# Mutating a minibinder against flavodoxin

The starting design is a 65-residue minibinder that rests two helices and its C-terminal tail mainly against loops of bacterial flavodoxin, a small electron-transfer protein.

Target sequence: MSKIGLFFGTQTGNTEELAQAIQAAFGGSDIVELFDVAEVDIEALRDFDQLIIGCPTWNVGELQSDWEALYDDLDDVDFSGKTIAYFGAGDQVGYADNFQDAMGVLEEKITSLGGKTVGQWPTAGYDHSESKAERDGKFVGLAIDEDNQPELTAERIQAWVAQLKPAFGL

Starting binder: QESDEERERQKAIAYEILIFIAQRMRQLRKEIEEDPENAPYLAARLEIYLEMKRFVQERYHVNIN

This is the structural model for those sequences.
Amino acid sequence: MSKIGLFFGTQTGNTEELAQAIQAAFGGSDIVELFDVAEVDIEALRDFDQLIIGCPTWNVGELQSDWEALYDDLDDVDFSGKTIAYFGAGDQVGYADNFQDAMGVLEEKITSLGGKTVGQWPTAGYDHSESKAERDGKFVGLAIDEDNQPELTAERIQAWVAQLKPAFGL
Amino acid sequence: QESDEERERQKAIAYEILIFIAQRMRQLRKEIEEDPENAPYLAARLEIYLEMKRFVQERYHVNIN
């Protein structure tokens, strides 16, 4: 059974808490190992054939600062043969035109480097206007909005993890 | 010119405030789950933090999640 590497960026701690909930839904640290991108070398991404990437959207469609700092260094990683799922935190009301843009930016970059995206998520139930994370009517990953829909987070994580298990061969 | 250094200093302070607000909102969400009897009171407090978050975001043109 392959170990999944989950890499997240956070200053507020919000995305770390989401990462911990996702890890728990998978069955714990024996299955999913957590990495704060501020604290690890980019080389750690190479160690996993199965990845989860978590990045909140900052400002008007920007990456969280630690992801921004290593964004160009991703060019040194070959994602061929890797399966990647994405999740992000955003605000569909206050930043409706840029909802989850950071997740979309990272997915586009990693896909351009050979990665295969799994875990696409429906846009039904969200009130955003535009998102760089939308591909053919679905988000590239799990969209979380704890400002406007905090009561939905737990069930969204459970449903997303359930669909990811077969995609990751679990 | 003063303006560039001042704006960056204001952004840095606004980020600190937003990080504090986010931590408080996260704790309140946990408390709401753990204490259903007080959920309406705790939710009202959460709404105040959300309003403060919106104010800082609009005033200083920053957003972090």

The binder's first helix crosses target Gln11 to Glu17, its second faces target Asp91, Asp147 and Asn148, and its tail lies alongside target Trp58, Asn59 and Tyr95. All structures and binding effects here are computed predictions, not measurements. Each design is built from and compared with the parent, the best design so far.

## I19L + R26I + N63G

Q: Binder Ile19 touches target Gln11 and Thr12, binder Arg26 forms a salt bridge with target Glu17, and binder Asn63 hydrogen-bonds to target Asn59. What does I19L + R26I + N63G do?

A: It scores far below the parent, with no reliable binding pose. Glycine may loosen the tail, but its effect cannot be separated from the others.

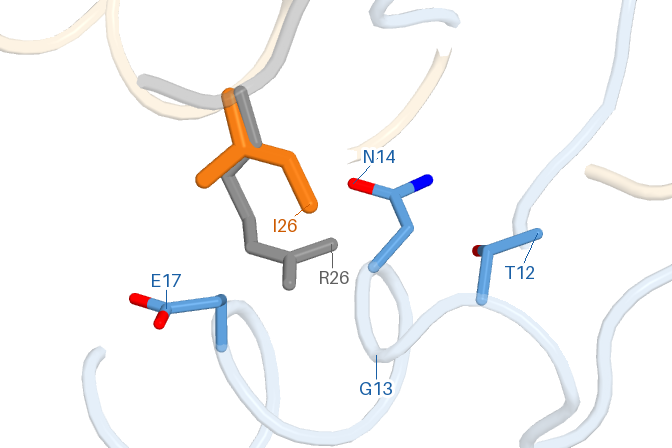
R26I, with the old side chain gray, the new one orange, and target Thr12, Gly13, Asn14 and Glu17 blue. Only one of the repeated predictions is pictured each time, with dashes for its possible hydrogen bonds; the text counts only contacts that most of the models share.

## R54T + V62L + N63T

Q: Binder Arg54 pairs with target Asp91, while binder Val62 and Asn63 hydrogen-bond through their backbones to target Tyr95 and Asn59, respectively. How does R54T + V62L + N63T fare?

A: The predicted loss is large, and the binder's placement becomes uncertain. Threonine cannot replace arginine's charge, and its branching may disturb the tail at position 63.

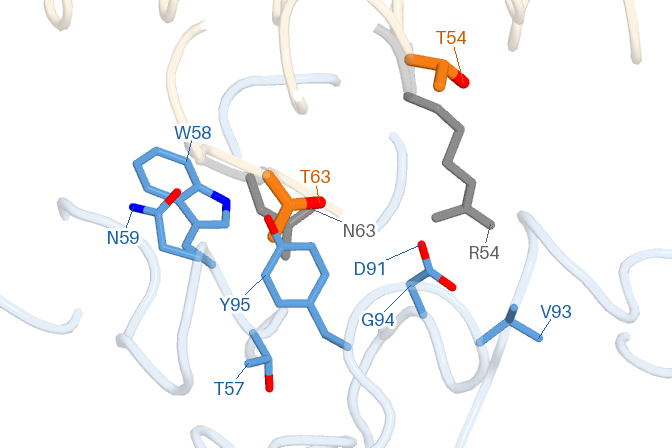
N63T and R54T with target Asn59, Asp91 and Tyr95.

## R26H + R29A + Q57L

Q: Binder Arg26 and Arg29 pair with target Glu17 and Glu146, while binder Gln57 grazes target Tyr95. What follows from R26H + R29A + Q57L?

A: The design comes out far behind in the prediction and lacks a trustworthy pose. Removing positive charge opposite both glutamates is a plausible cause.

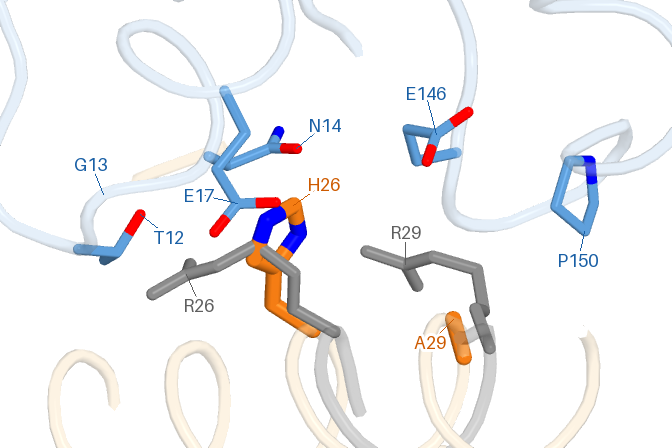
R26H and R29A with target Glu17, Glu146 and Pro150.

## R26D + R29F + I64A

Q: R26D + R29F + I64A replaces the same glutamate-pairing arginines and shortens binder Ile64, which rests against target Thr12 and Trp58. What happens?

A: The modelled interface deteriorates sharply, leaving no dependable contacts. Aspartate may repel target Glu17, and alanine offers the target's tryptophan little surface.

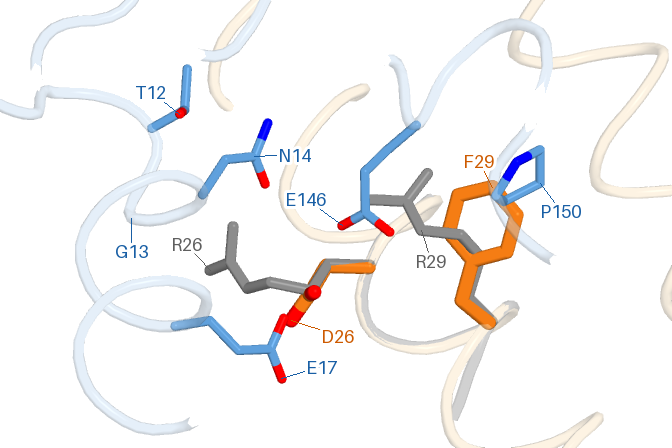
R26D and R29F laid onto the parent's pose, with target Glu17, Glu146 and Pro150.

## A22V + R29E + N63K

Q: Binder Ala22 touches target Thr12, binder Arg29 pairs with target Glu146, and binder Asn63 sits against target Asn59 and Tyr95. Where does A22V + R29E + N63K land?

A: It scores far below the parent and cannot be placed reliably. Reversing the charge opposite target Glu146 probably contributes, as may the added bulk elsewhere.

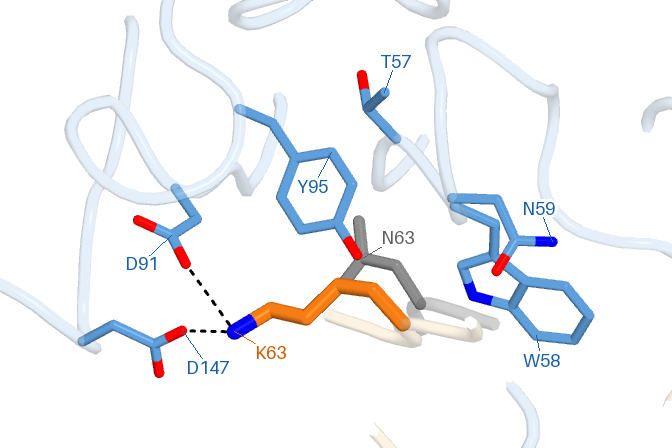
N63K with target Asn59, Asp91 and Tyr95.

## V62T + N63D + N65S

Q: Binder Val62, Asn63 and Asn65 hydrogen-bond to target Tyr95, Asn59 and Thr57, respectively. How does the tail take V62T + N63D + N65S?

A: A large predicted loss follows, without a clear pose. Aspartate brings negative charge toward an acidic surface, and serine may be too short to reach the backbone of target Thr57.

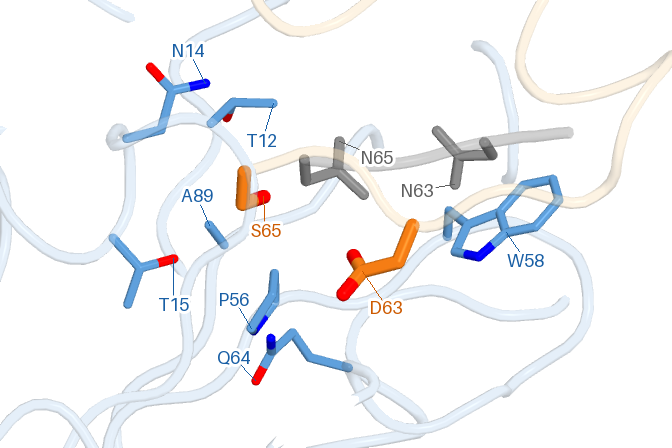
N65S and N63D with target Thr12, Pro56, Trp58 and Ala89.

## K53S + I64E + N65A

Q: Binder Lys53 pairs with target Asp147, binder Ile64 touches target Trp58, and binder Asn65 nestles against target Ala89 and Gly90. What does K53S + I64E + N65A bring?

A: The design falls far behind in the prediction, its placement unresolved. Each mutation could contribute, since they remove a positive charge, a hydrophobic side chain and a hydrogen-bonding amide.

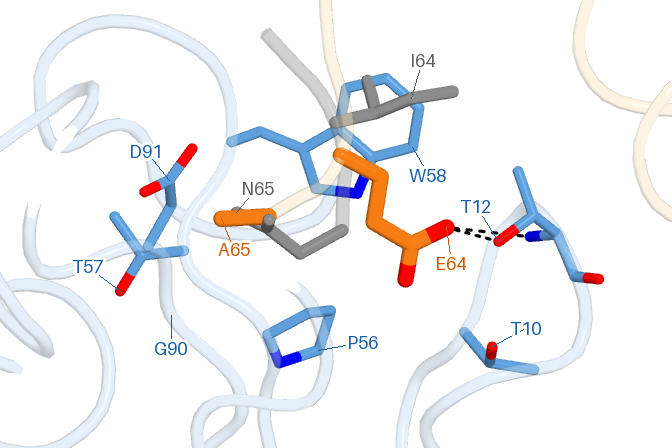
N65A and I64E with target Thr12, Thr57, Trp58 and Gly90.

## A22L + M25F + N65K

Q: Binder Ala22 meets target Thr12, binder Met25 brushes target Asp147, and binder Asn65 hydrogen-bonds to target Thr57. What comes of A22L + M25F + N65K?

A: It scores far below the parent, though a pose survives. Binder Leu22 still meets target Thr12, while binder Phe25 finds no lasting partner. Binder Lys65 gains a salt bridge to target Asp147 but loses the bond to target Thr57, suggesting that this spot suits an amide better than a long, charged side chain.

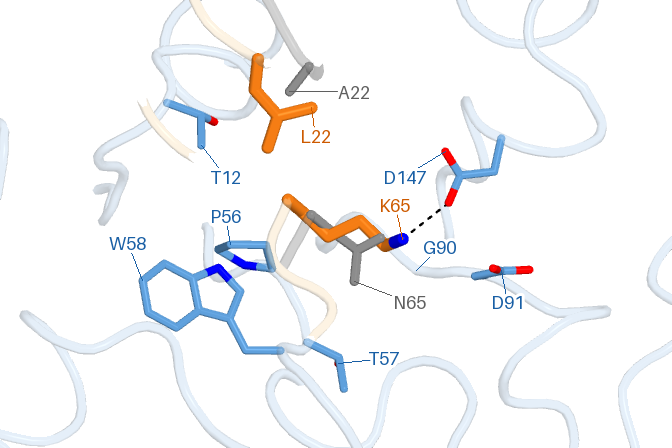
N65K and A22L with target Thr12, Trp58 and Asp147.

## R26N + K53R + N65A

Q: Binder Arg26 and Lys53 pair with target Glu17 and Asp147, and binder Asn65 bonds to target Thr57. How does R26N + K53R + N65A compare?

A: The predicted loss is large, and no convincing pose emerges. K53R preserves charge, but alanine cannot supply the terminal side chain's hydrogen bond, which may be part of the cost.

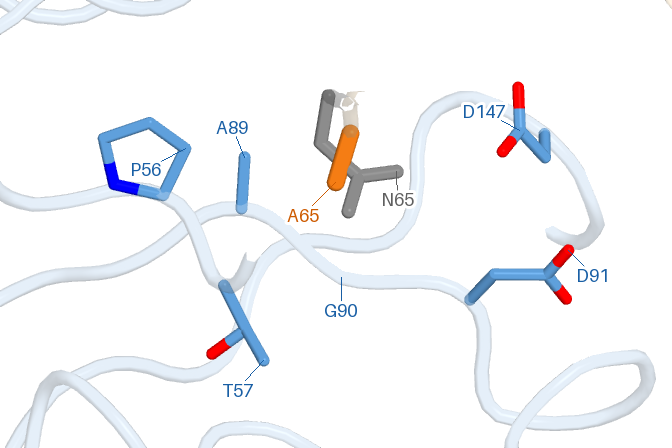
N65A with target Thr57, Ala89 and Gly90.

## A22L + K53R + I64R

Q: Binder Ala22 and Ile64 both touch target Thr12, the latter also meeting target Trp58, and binder Lys53 pairs with target Asp147. What does A22L + K53R + I64R do?

A: The modelled interface deteriorates greatly, and its geometry becomes uncertain. The larger side chains may crowd target Thr12.

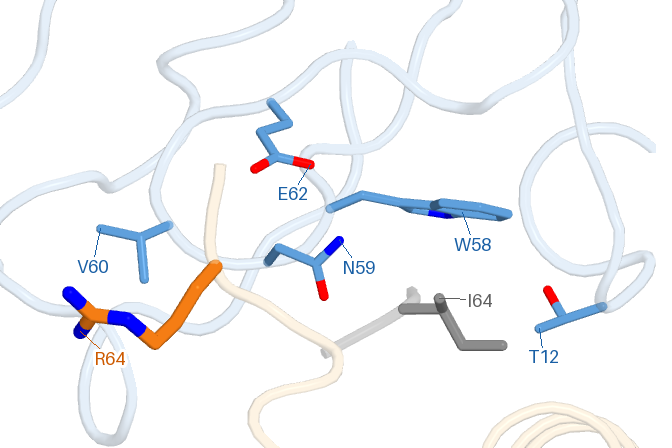
I64R laid onto the parent's pose, with target Thr12, Trp58 and Asn59.

## Y15E + R26V + Y49L

Q: Binder Tyr15 hydrogen-bonds to target Asn59. Binder Arg26 bonds to target Thr12 and Asn14 and pairs with target Glu17, while binder Tyr49 has no regular target contact. How does Y15E + R26V + Y49L fare?

A: It scores above the parent, and all three mutations are carried forward. Binder Val26 lies against target Gly13, Asn14 and Glu17, binder Glu15 only skims target Trp58 and Asn59, and binder Leu49 stays out of contact. Binder Gln23 gains a hydrogen bond to the backbone of target Gln11, while binder Arg54 loses its salt bridge.

Arginine at position 26 is therefore dispensable in this combination. Compact valine may let the helix settle against the target loop, although no design tests it alone.

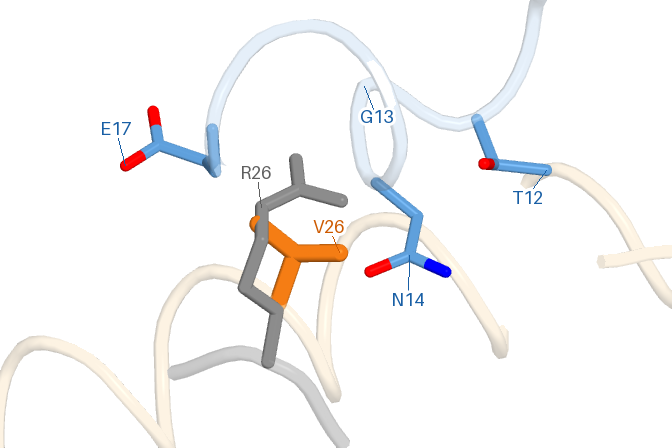
R26V with target Thr12, Gly13, Asn14 and Glu17.

## V26N + R29H + I64W

Q: Binder Val26 covers target Gly13, binder Arg29 now pairs with target Glu146 and Asp147, and binder Ile64 touches target Trp58. What follows from V26N + R29H + I64W?

A: The design comes out far behind in the prediction, with no credible pose. Mostly neutral histidine probably replaces arginine poorly, and tryptophan may overfill the tail's site.

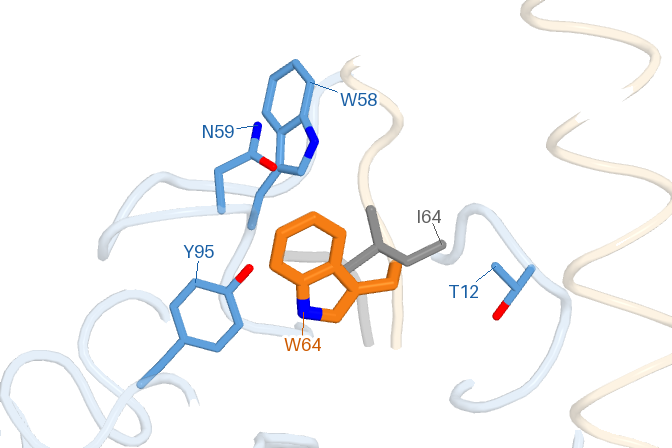
I64W with target Thr12, Trp58, Asn59 and Tyr95.

## A22E + K30M + N63Q

Q: Binder Ala22 touches target Thr12, binder Lys30 pairs with target Glu17, and binder Asn63 bonds to target Asn59 and Asp91. Where does A22E + K30M + N63Q land?

A: It scores below the parent. Binder Glu22 sits near the like charge of target Asp147, and binder Met30 touches target Glu17 without a salt bridge. Binder Gln63 keeps the bonds to target Asn59, though not Asp91. Poorer charge matching is a likely cause.

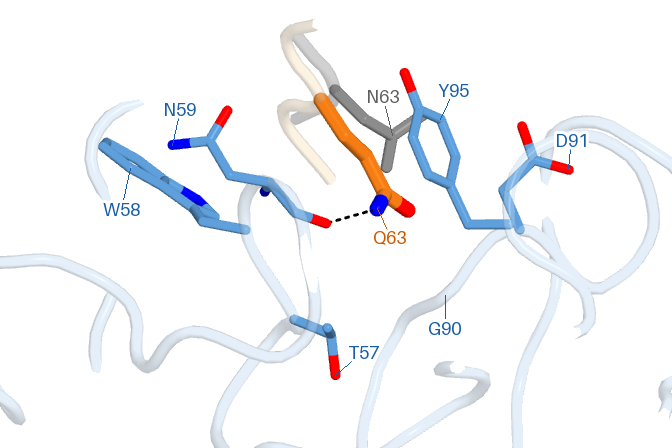
N63Q with target Asn59, Asp91 and Tyr95.

## A22L + N63D + I64W

Q: Binder Ala22, Asn63 and Ile64 rest against target Thr12, Tyr95 and Trp58, respectively. What happens with A22L + N63D + I64W?

A: There is a large predicted loss and no settled pose. Aspartate may repel target Asp91, while leucine and tryptophan may need more room than is available.

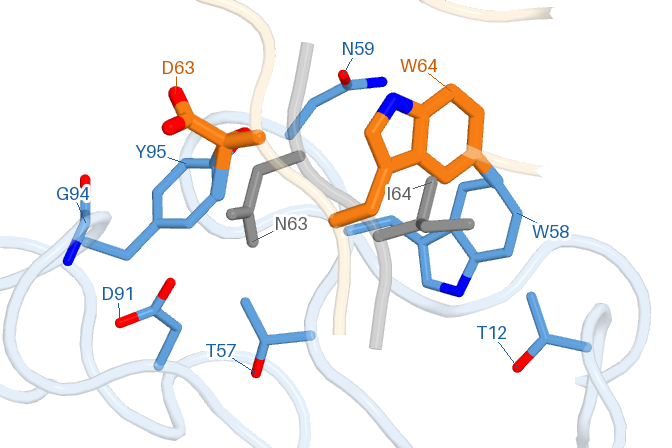
N63D and I64W with target Trp58, Asn59, Asp91 and Tyr95.

## F20W + H61G + I64V

Q: Binder Phe20 has no lasting target contact, binder His61 grazes target Asn59 and Tyr95, and binder Ile64 touches target Trp58. What does F20W + H61G + I64V bring?

A: The modelled interface improves, and this design becomes the parent. Binder Val64 meets both Thr12 and Trp58 of the target, while binder Trp20 remains out of contact and Gly61 stays peripheral. Binder Glu15 now rests on target Trp58, and binder Asn65 regains a backbone hydrogen bond to target Thr12.

Valine keeps isoleucine's branched, hydrophobic character with less bulk, and glycine may help the tail bend into place. Their shares of the gain are unknown.

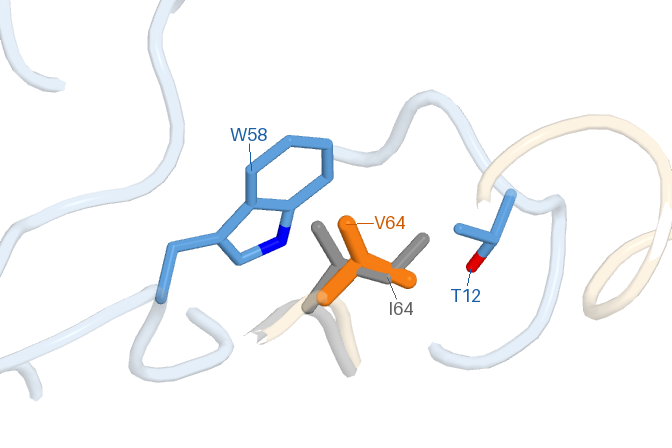
I64V with target Thr12 and Trp58.

## E15M + L50V + Q57M

Q: Binder Glu15 and Leu50 touch target Trp58 and Asp147, respectively, and binder Gln57 brushes target Asp91 and Tyr95. How does E15M + L50V + Q57M compare?

A: It scores far below the parent. Binder Met15 and Met57 meet target Trp58 and Tyr95, but the shorter binder Val50 loses contact. Binder Asn65 also loses its backbone bonds to target Thr12 and Trp58, and these losses may outweigh the new packing.

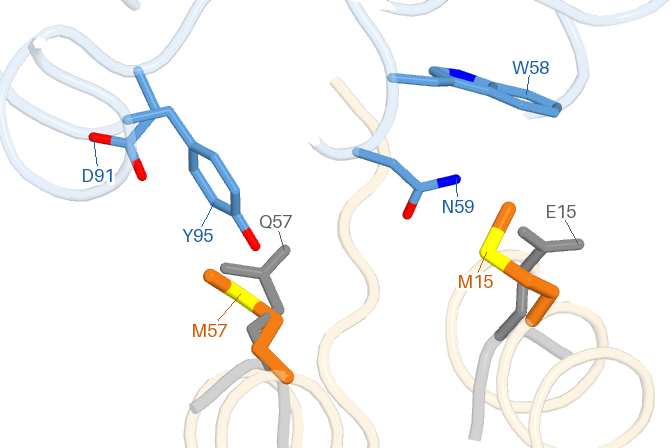
E15M and Q57M with target Trp58, Asn59, Asp91 and Tyr95.

## Y15E + F20W + R26V + Y49L + H61G + I64V

The best design overall carries these mutations and comes out far ahead of the start in the prediction, with a confidently modelled interface.

Final binder: QESDEERERQKAIAEEILIWIAQRMVQLRKEIEEDPENAPYLAARLEILLEMKRFVQERYGVNVN

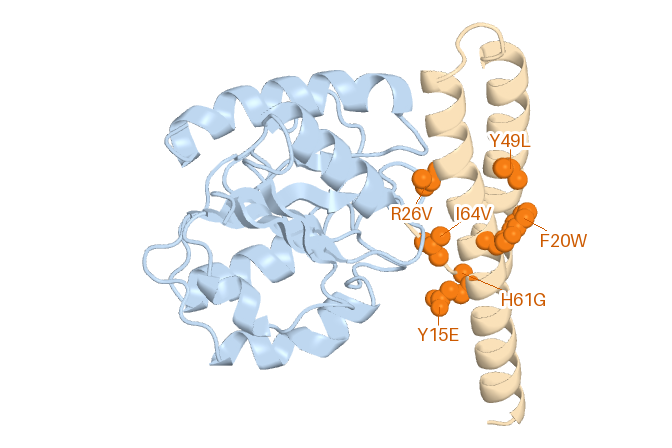
The final complex, with the target pale blue, the binder pale orange, and side chains that differ from the start as orange spheres.

## What this target wants from a binder

Because the mutations come in groups, preferences at single positions are inferences. Along the target's Gln11 to Asn14 stretch and Trp58, the predictions favor nonpolar binder side chains of modest size: Ile19, Ala22, Val26 and Val64, supported by a hydrogen bond from binder Gln23.

They also favor positive charges opposite the target's acids, with binder Arg29, Lys30 and Lys53 facing target Glu146, Glu17 and Asp147. Binder Leu50 adds packing nearby, and binder Arg54 adds hydrogen bonds. The tail is best served by keeping Asn63 and Asn65, which bond to the target's Thr57 to Asn59 loop.

The predictions argue against enlarging binder Ala22, replacing binder Arg29 or the tail asparagines, and putting a tiny, charged or bulky aromatic side chain at binder position 64.